# Mutational analysis of a minibinder against a pentapeptide repeat protein

The target is a pentapeptide repeat-containing protein from Streptosporangiales.

Target sequence: MNFEGEDLSRKALGDRLPPGETHVFRECDLTETDLWGASLAGARFEGCVLDQTDFRKADLDGAVFAGGGGMRTRFNDADLIDAAFTDVDLSSAQFAGALLTDVSFTGCRMIGAALTGSRGTGFKLSRSNLTLANLGGCTLRKEHIEGVRFDDADLSGCDFTEATLSDCRLRGTRLLGTKFTKADLRGADLGEPDDAKLRAFAGAVINQAQANAILAARGITVL

Starting binder sequence: MTPEEVYAHNERVAIALFKRYGLDLDDPEIQAVHDRFMEVVTEDQPEEDLIGILFTLLEEAGLS

Here is the predicted structure of the unmutated complex.
């Protein structure tokens, strides 16, 4: 089905979407729209308002979200395998129980988003703002993460083994139990890590400028 | 911008945002949110990001 410029806010829409068909929403208002358990495989959402849209338990396999967005969008327990989010506002979006295998987030605002408790082999992040996001326990092994702000994010228990972080910010992060074994952090702003955060970086690769900044934060002048 | 100029700018923006949303800085709970906001916002950012940060912090404090 194709929806263009429609006010679908607060509608119970899920049961009206035939399975096995590609649905397209362009410039729609989906504020508080009930899409719980909907058949949305391969669906497209372009420039839509997604404030508190209910995608819980939806089949969003291969779905595409481009532009638009909103606060507190609910993806709990959704199937998002191979889904792509490009230039979307996902502030405070909820992904607990969501299957995020091969999901990509590119150019997204994910401030305060909750990815903890998600399932799958991990997801891809680039050019996105995850300030205050909760990624607790997420696995990002061997991922290449570029241009991402993790300022004040909860990365506790995350696995970045063999990941590459370039043009990323890790200032103010929670790193209890976080693994950076063989991670390449040379492109990351590590902030002014305390002793506990430095231990979390065990096994990581940093450059001399980063090492100098860590020592300078402790009152040691390096020439 | 120097770090001092960034801080002063962000403080002015914070006060304006708090006024816009009717957040009274004489309320100790609101003052705590403001203090946390100034800790999180360490550089100039788009207004939508600042609004997102503000409402995330309000939610964490039980005020949204």

All structures and binding effects here are model predictions, and experiments might show otherwise.

## p.Gln45Leu + p.Glu48Ala + p.Thr56Val

This variant is a better predicted binder than the starting design and becomes the baseline. In the binder's third helix, Thr56 rests against target Leu132, whereas Val56 also reaches Ile111 and Gly112. Replacing a hydroxyl with a methyl plausibly suits this nonpolar patch. Ala48, in the same helix, gives up most of the glutamate's contact with target Arg109, and loop residue Leu45 only grazes target Arg149. Binder Glu43 gains packing against Arg149 but also lies near the like-charged target Asp151. This comparison cannot apportion credit among the mutations.

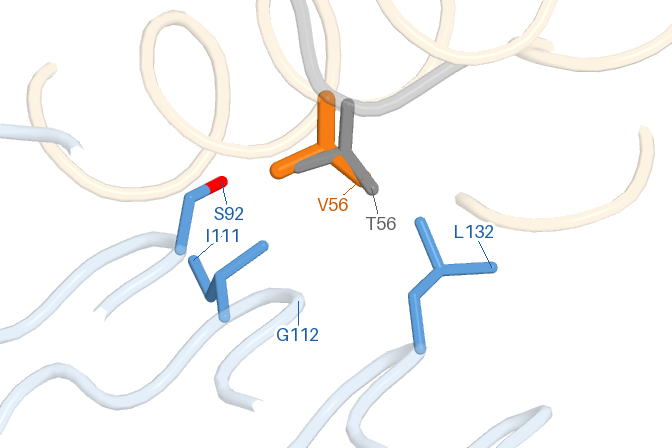
Mutation p.Thr56Val beside target Ile111, Gly112 and Leu132, with the old side chain gray, the new one orange and target residues blue. Dashes in these pictures mark polar contacts in a single prediction; the description keeps to bonds found in a majority of the models.

## p.Ala48Phe + p.Ile53Gly + p.Glu59Asp

Predicted affinity is far lower, and the baseline stays. The variant cannot be placed reliably on the target. In the baseline's third helix, Ile53 lies against target Ile111, Thr131 and Leu132, while Ala48 and Glu59 make only marginal contact. Glycine removes that packing and tends to destabilize helices, making it a likely, though unisolated, cause.

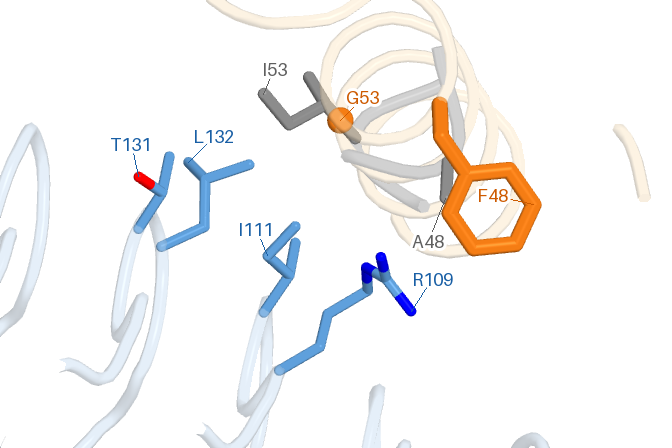
Mutations p.Ala48Phe and p.Ile53Gly laid onto the baseline pose, near target Arg109, Ile111, Thr131 and Leu132.

## p.Val56Thr

The reversion scores below the baseline and is discarded. Threonine keeps contact with target Gly112 and Leu132 but loses Ile111, and binder Glu43 no longer packs against target Arg149. Because threonine and valine are similar in shape, the result suggests that nonpolar character matters here.

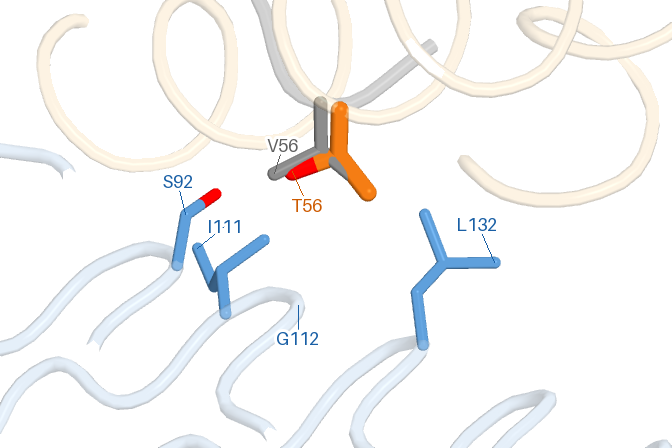
Mutation p.Val56Thr near target Ile111, Gly112 and Leu132.

## p.Val56Gly

This variant is a much poorer predicted binder and is dropped. No dependable complex emerges. Glycine has no side chain to cover target Ile111, Gly112 and Leu132, and it may also loosen the helix.

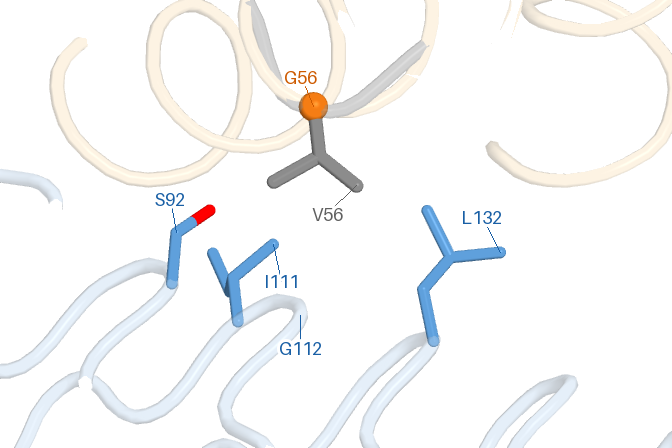
Mutation p.Val56Gly laid onto the baseline pose, by target Ile111, Gly112 and Leu132.

## p.Ala48Glu

Predicted affinity is essentially unchanged, so Ala48 remains. Glutamate restores packing against target Arg109, and binder Val40 gains a backbone hydrogen bond to target Arg149, while binder Phe55 loses target Met71. These changes may offset one another or simply matter little.

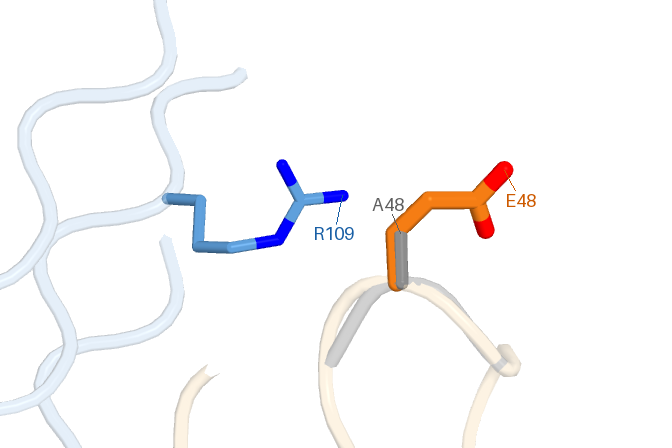
Mutation p.Ala48Glu beside target Arg109.

## p.Ile53Leu + p.Phe55Gln + p.Glu60Arg

The combination is inferior by the score and is not kept. All three mutations lie in the third helix. Leu53 retains target Ile111 and Leu132 but loses Thr131, and Gln55 puts a polar group in place of the ring against target Met71. Arg60 forms a hydrogen bond to the backbone of Leu132, and binder Glu59 gains contacts with target Arg72 and Ser92. However, binder Val40 and Val56 both lose Leu132, and this thinner hydrophobic cover may outweigh the gains.

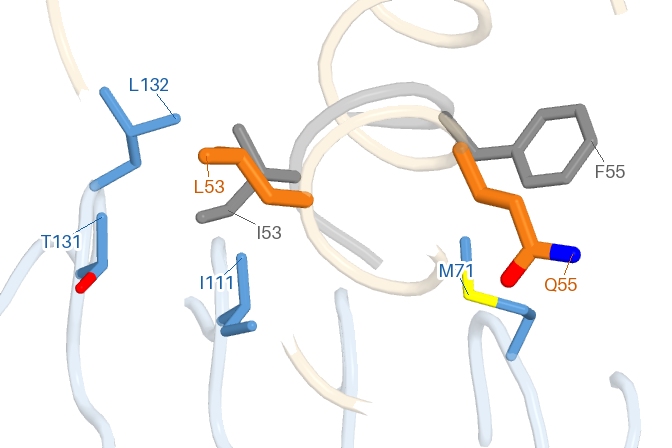
Mutations p.Ile53Leu and p.Phe55Gln near target Met71, Ile111, Thr131 and Leu132.

## p.Glu60Arg

Alone, this mutation scores above the baseline and is carried forward. Glu60 only brushes target Leu132, whereas arginine forms a hydrogen bond to its backbone. A long side chain bearing donors can reach a backbone carbonyl that a carboxylate cannot satisfy, which probably explains the gain. The preceding variant's deficit therefore seems to arise from the mutations at binder positions 53 and 55, singly or together.

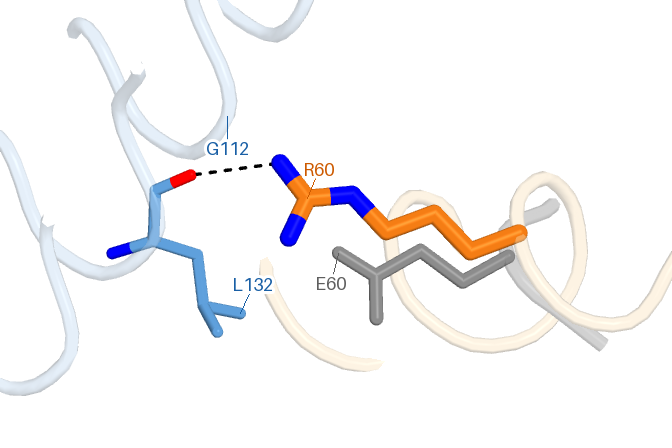
Mutation p.Glu60Arg beside target Gly112 and Leu132.

## p.Arg36His + p.Gly52Phe + p.Val56Asn

The predicted effect is strongly negative, and the baseline is retained. In the second helix, His36 reduces the salt bridge with target Asp152 to a hydrogen bond. In the third, Phe52 spreads over target Ile111, Gly112 and Leu132, where glycine only skims Ile111, and polar Asn56 keeps just Leu132. The binder shifts, perhaps to accommodate the ring. Its loop finds new contacts, but Glu43 loses its salt bridge to target Arg169, Asp49 its hydrogen bond to target Asn129, and Val40 its packing on Leu132. No single mutation can be blamed.

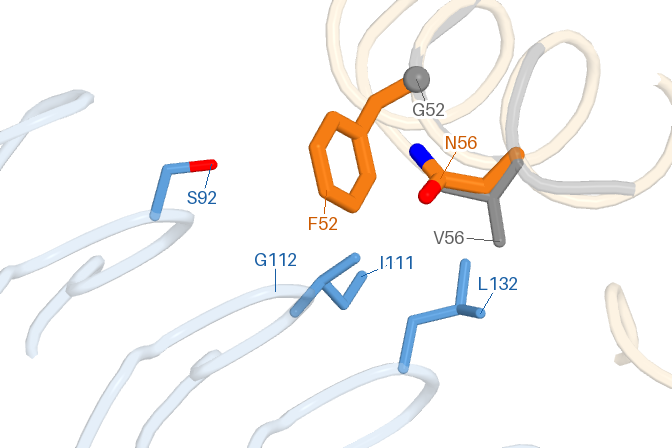
Mutations p.Val56Asn and p.Gly52Phe near target Ile111, Gly112 and Leu132, with the old binder laid onto the new pose.

## p.Asp44Glu

The variant scores level with the baseline and is not adopted. Neither acid makes lasting contact with the target from this loop position, consistent with the indifference to an extra methylene.

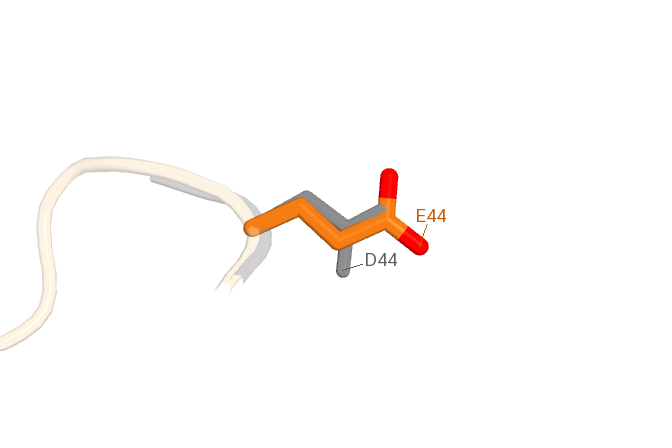
Mutation p.Asp44Glu, with no target residue close enough to be drawn.

## p.Gly52Ala

Predicted affinity is higher, and this variant becomes the baseline. The added methyl turns a glancing contact with target Ile111 into real packing. Alanine also favors helices more than glycine does, so it may both fill a small gap and steady the third helix.

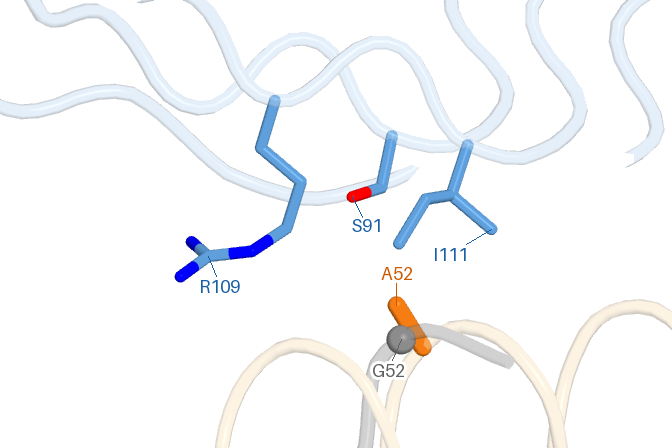
Mutation p.Gly52Ala near target Ser91, Arg109 and Ile111.

## p.Phe55Leu

The predicted effect is neutral, and Phe55 stays. Leucine lies against target Met71 as the ring does, and binder Val40 gains contact with target Asp152. An aromatic group appears unnecessary here.

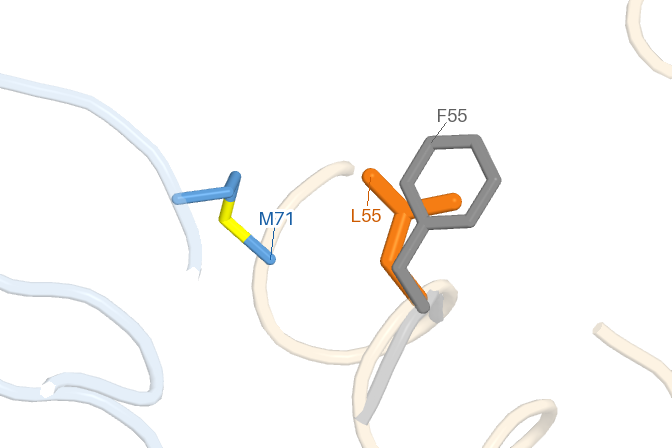
Mutation p.Phe55Leu beside target Met71.

## p.Ala48Glu on the Ala52 and Arg60 background

The variant again scores about the same as the baseline, which keeps alanine. This time both residues merely graze target Arg109. Proximity to an opposite charge evidently does not guarantee a useful salt bridge.

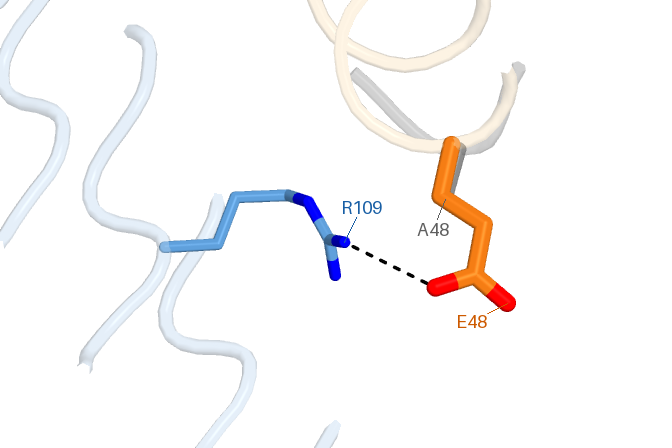
Mutation p.Ala48Glu near target Arg109.

## p.Leu45Tyr + p.Ile53Pro + p.Arg60Gln

This variant scores far below the baseline and is set aside. Its position on the target is too uncertain to assign contacts. Proline lacks the amide hydrogen needed within a helix and replaces a central packing residue, so it is a plausible cause. However, the variant also gives up Arg60, which bonds to target Leu132, and enlarges binder residue 45 near target Arg149.

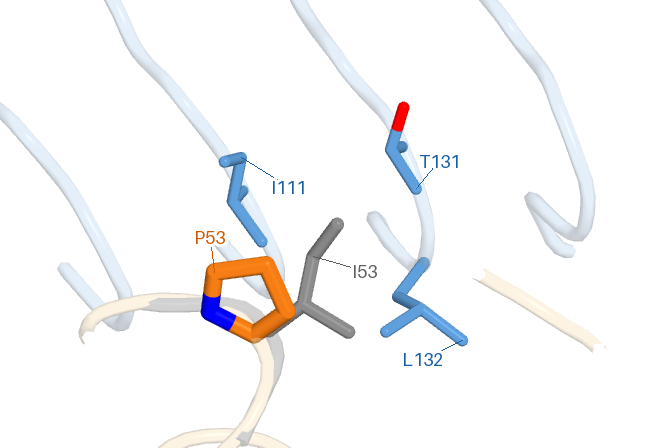
Mutation p.Ile53Pro near target Ile111, Thr131 and Leu132.

## p.Arg36His + p.Leu45Arg + p.Ala52Ile

The result is a far poorer predicted binder, leaving the baseline in place. His36 loses the salt bridge to target Asp152 and finds no stable partner. Arg45 gains a salt bridge to target Asp151 and a hydrogen bond to Thr131, but brings positive charge close to Arg149. Ile52 extends beyond target Ile111 to Met71, Ser91 and Arg109, possibly crowding the site. The lost bridge, repulsion and crowding could each contribute.

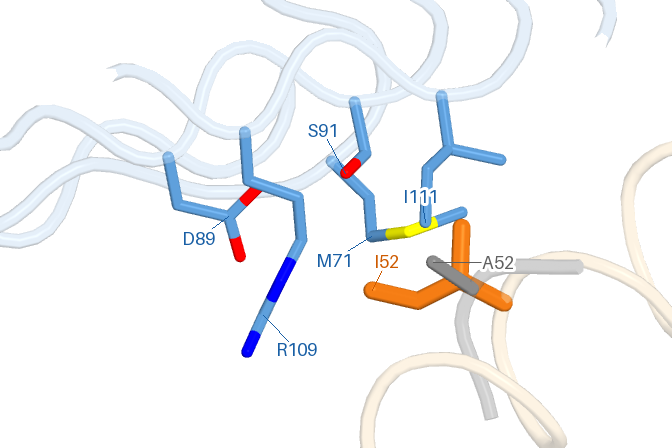
Mutation p.Ala52Ile among target Met71, Asp89, Ser91, Arg109 and Ile111.

## p.Ile53Val

Predicted affinity is about the same, and isoleucine is retained. The shorter valine keeps target Ile111 but loses Thr131 and Leu132. The contacts do not explain why this costs so little.

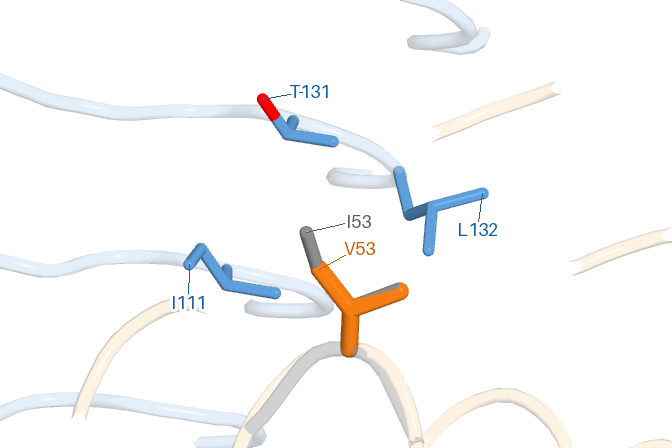
Mutation p.Ile53Val near target Ile111, Thr131 and Leu132.

## p.Asp49Val

The mutation is markedly inferior by the score and is rejected. No reliable binding mode is found. From the third helix, Asp49 forms a salt bridge with target Arg109, accepts a hydrogen bond from Asn129 and lies against Ile111. Valine can make neither polar interaction, suggesting that the carboxylate anchors the binder.

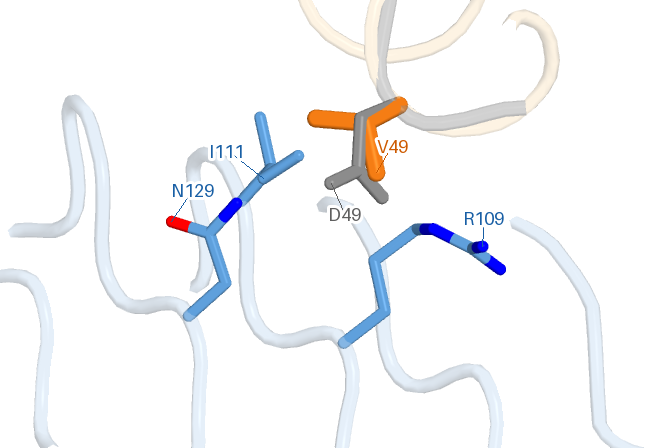
Mutation p.Asp49Val laid onto the baseline pose, by target Arg109, Ile111 and Asn129.

## p.Val56Tyr

Predicted affinity is lower, so valine stays. Tyrosine touches target Gly112 and Leu132 but not Ile111. Binder Leu57 and Arg60 also lose their packing and hydrogen bond, respectively, with Leu132, as though the ring holds this end of the helix away.

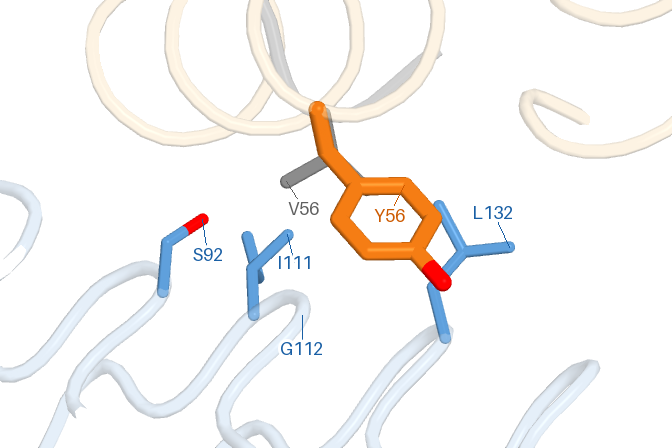
Mutation p.Val56Tyr near target Ile111, Gly112 and Leu132.

## p.Phe55Ile

The variant scores on a par with the baseline and does not replace it. Isoleucine preserves contact with target Met71. Binder Val40 and Ile53 lose target Leu132, while Val40 and Leu45 gain contacts around target Arg149 and Asp152, an apparently even exchange.

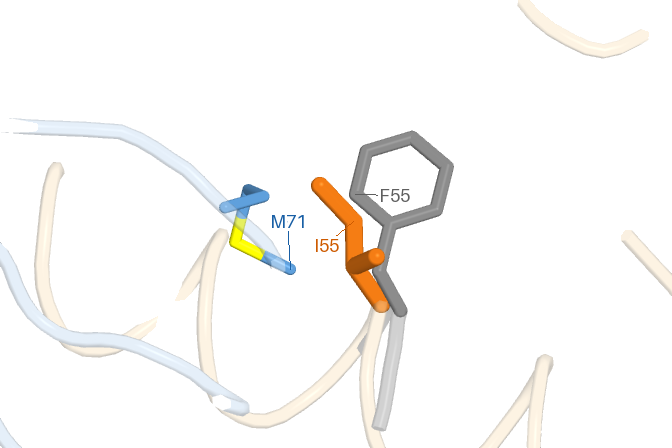
Mutation p.Phe55Ile beside target Met71.

## The resulting design and the target's preferences

The best design carries p.Gln45Leu + p.Glu48Ala + p.Gly52Ala + p.Thr56Val + p.Glu60Arg. It is a far better predicted binder than the starting design, with a confidently modelled interface.

Final binder sequence: MTPEEVYAHNERVAIALFKRYGLDLDDPEIQAVHDRFMEVVTEDLPEADLIAILFVLLERAGLS

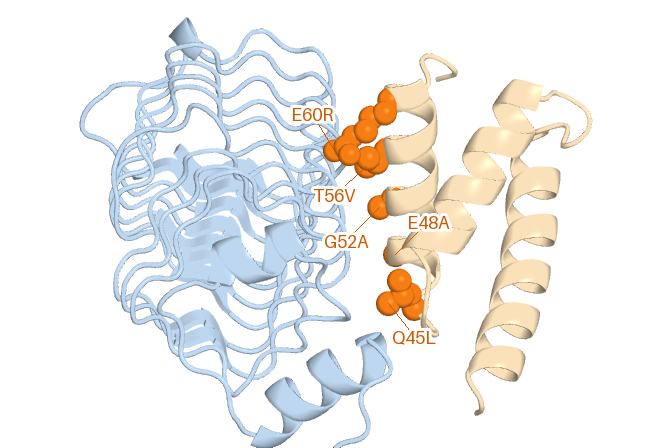
The final complex, with the target pale blue, the binder pale orange and side chains that differ from the start as orange spheres.

The predictions favor close nonpolar packing over target Ile111 and Leu132, supplied by binder Val40, Ala52, Ile53, Val56 and Leu57. At binder position 56, compact, nonpolar valine outperforms glycine, threonine and tyrosine. Position 52 favors alanine over glycine, and position 53 accepts isoleucine or valine. Against target Met71, phenylalanine, leucine and isoleucine serve about equally at position 55.

Around this patch, the predictions favor Asp49 facing target Arg109 and Asn129, and Arg60 reaching the backbone of target Leu132. Binder Arg36 pairs with target Asp152, and binder Glu43 with target Arg149 and Arg169, although neither is tested alone. Binder positions 44 and 48 tolerate the single exchanges tried.

The clearest changes to avoid are replacing Asp49 with a nonpolar residue and removing the side chain at position 56. Histidine at 36, bulky residues at 52, and glycine or proline at 53 also look unfavorable, although they appear only alongside other mutations.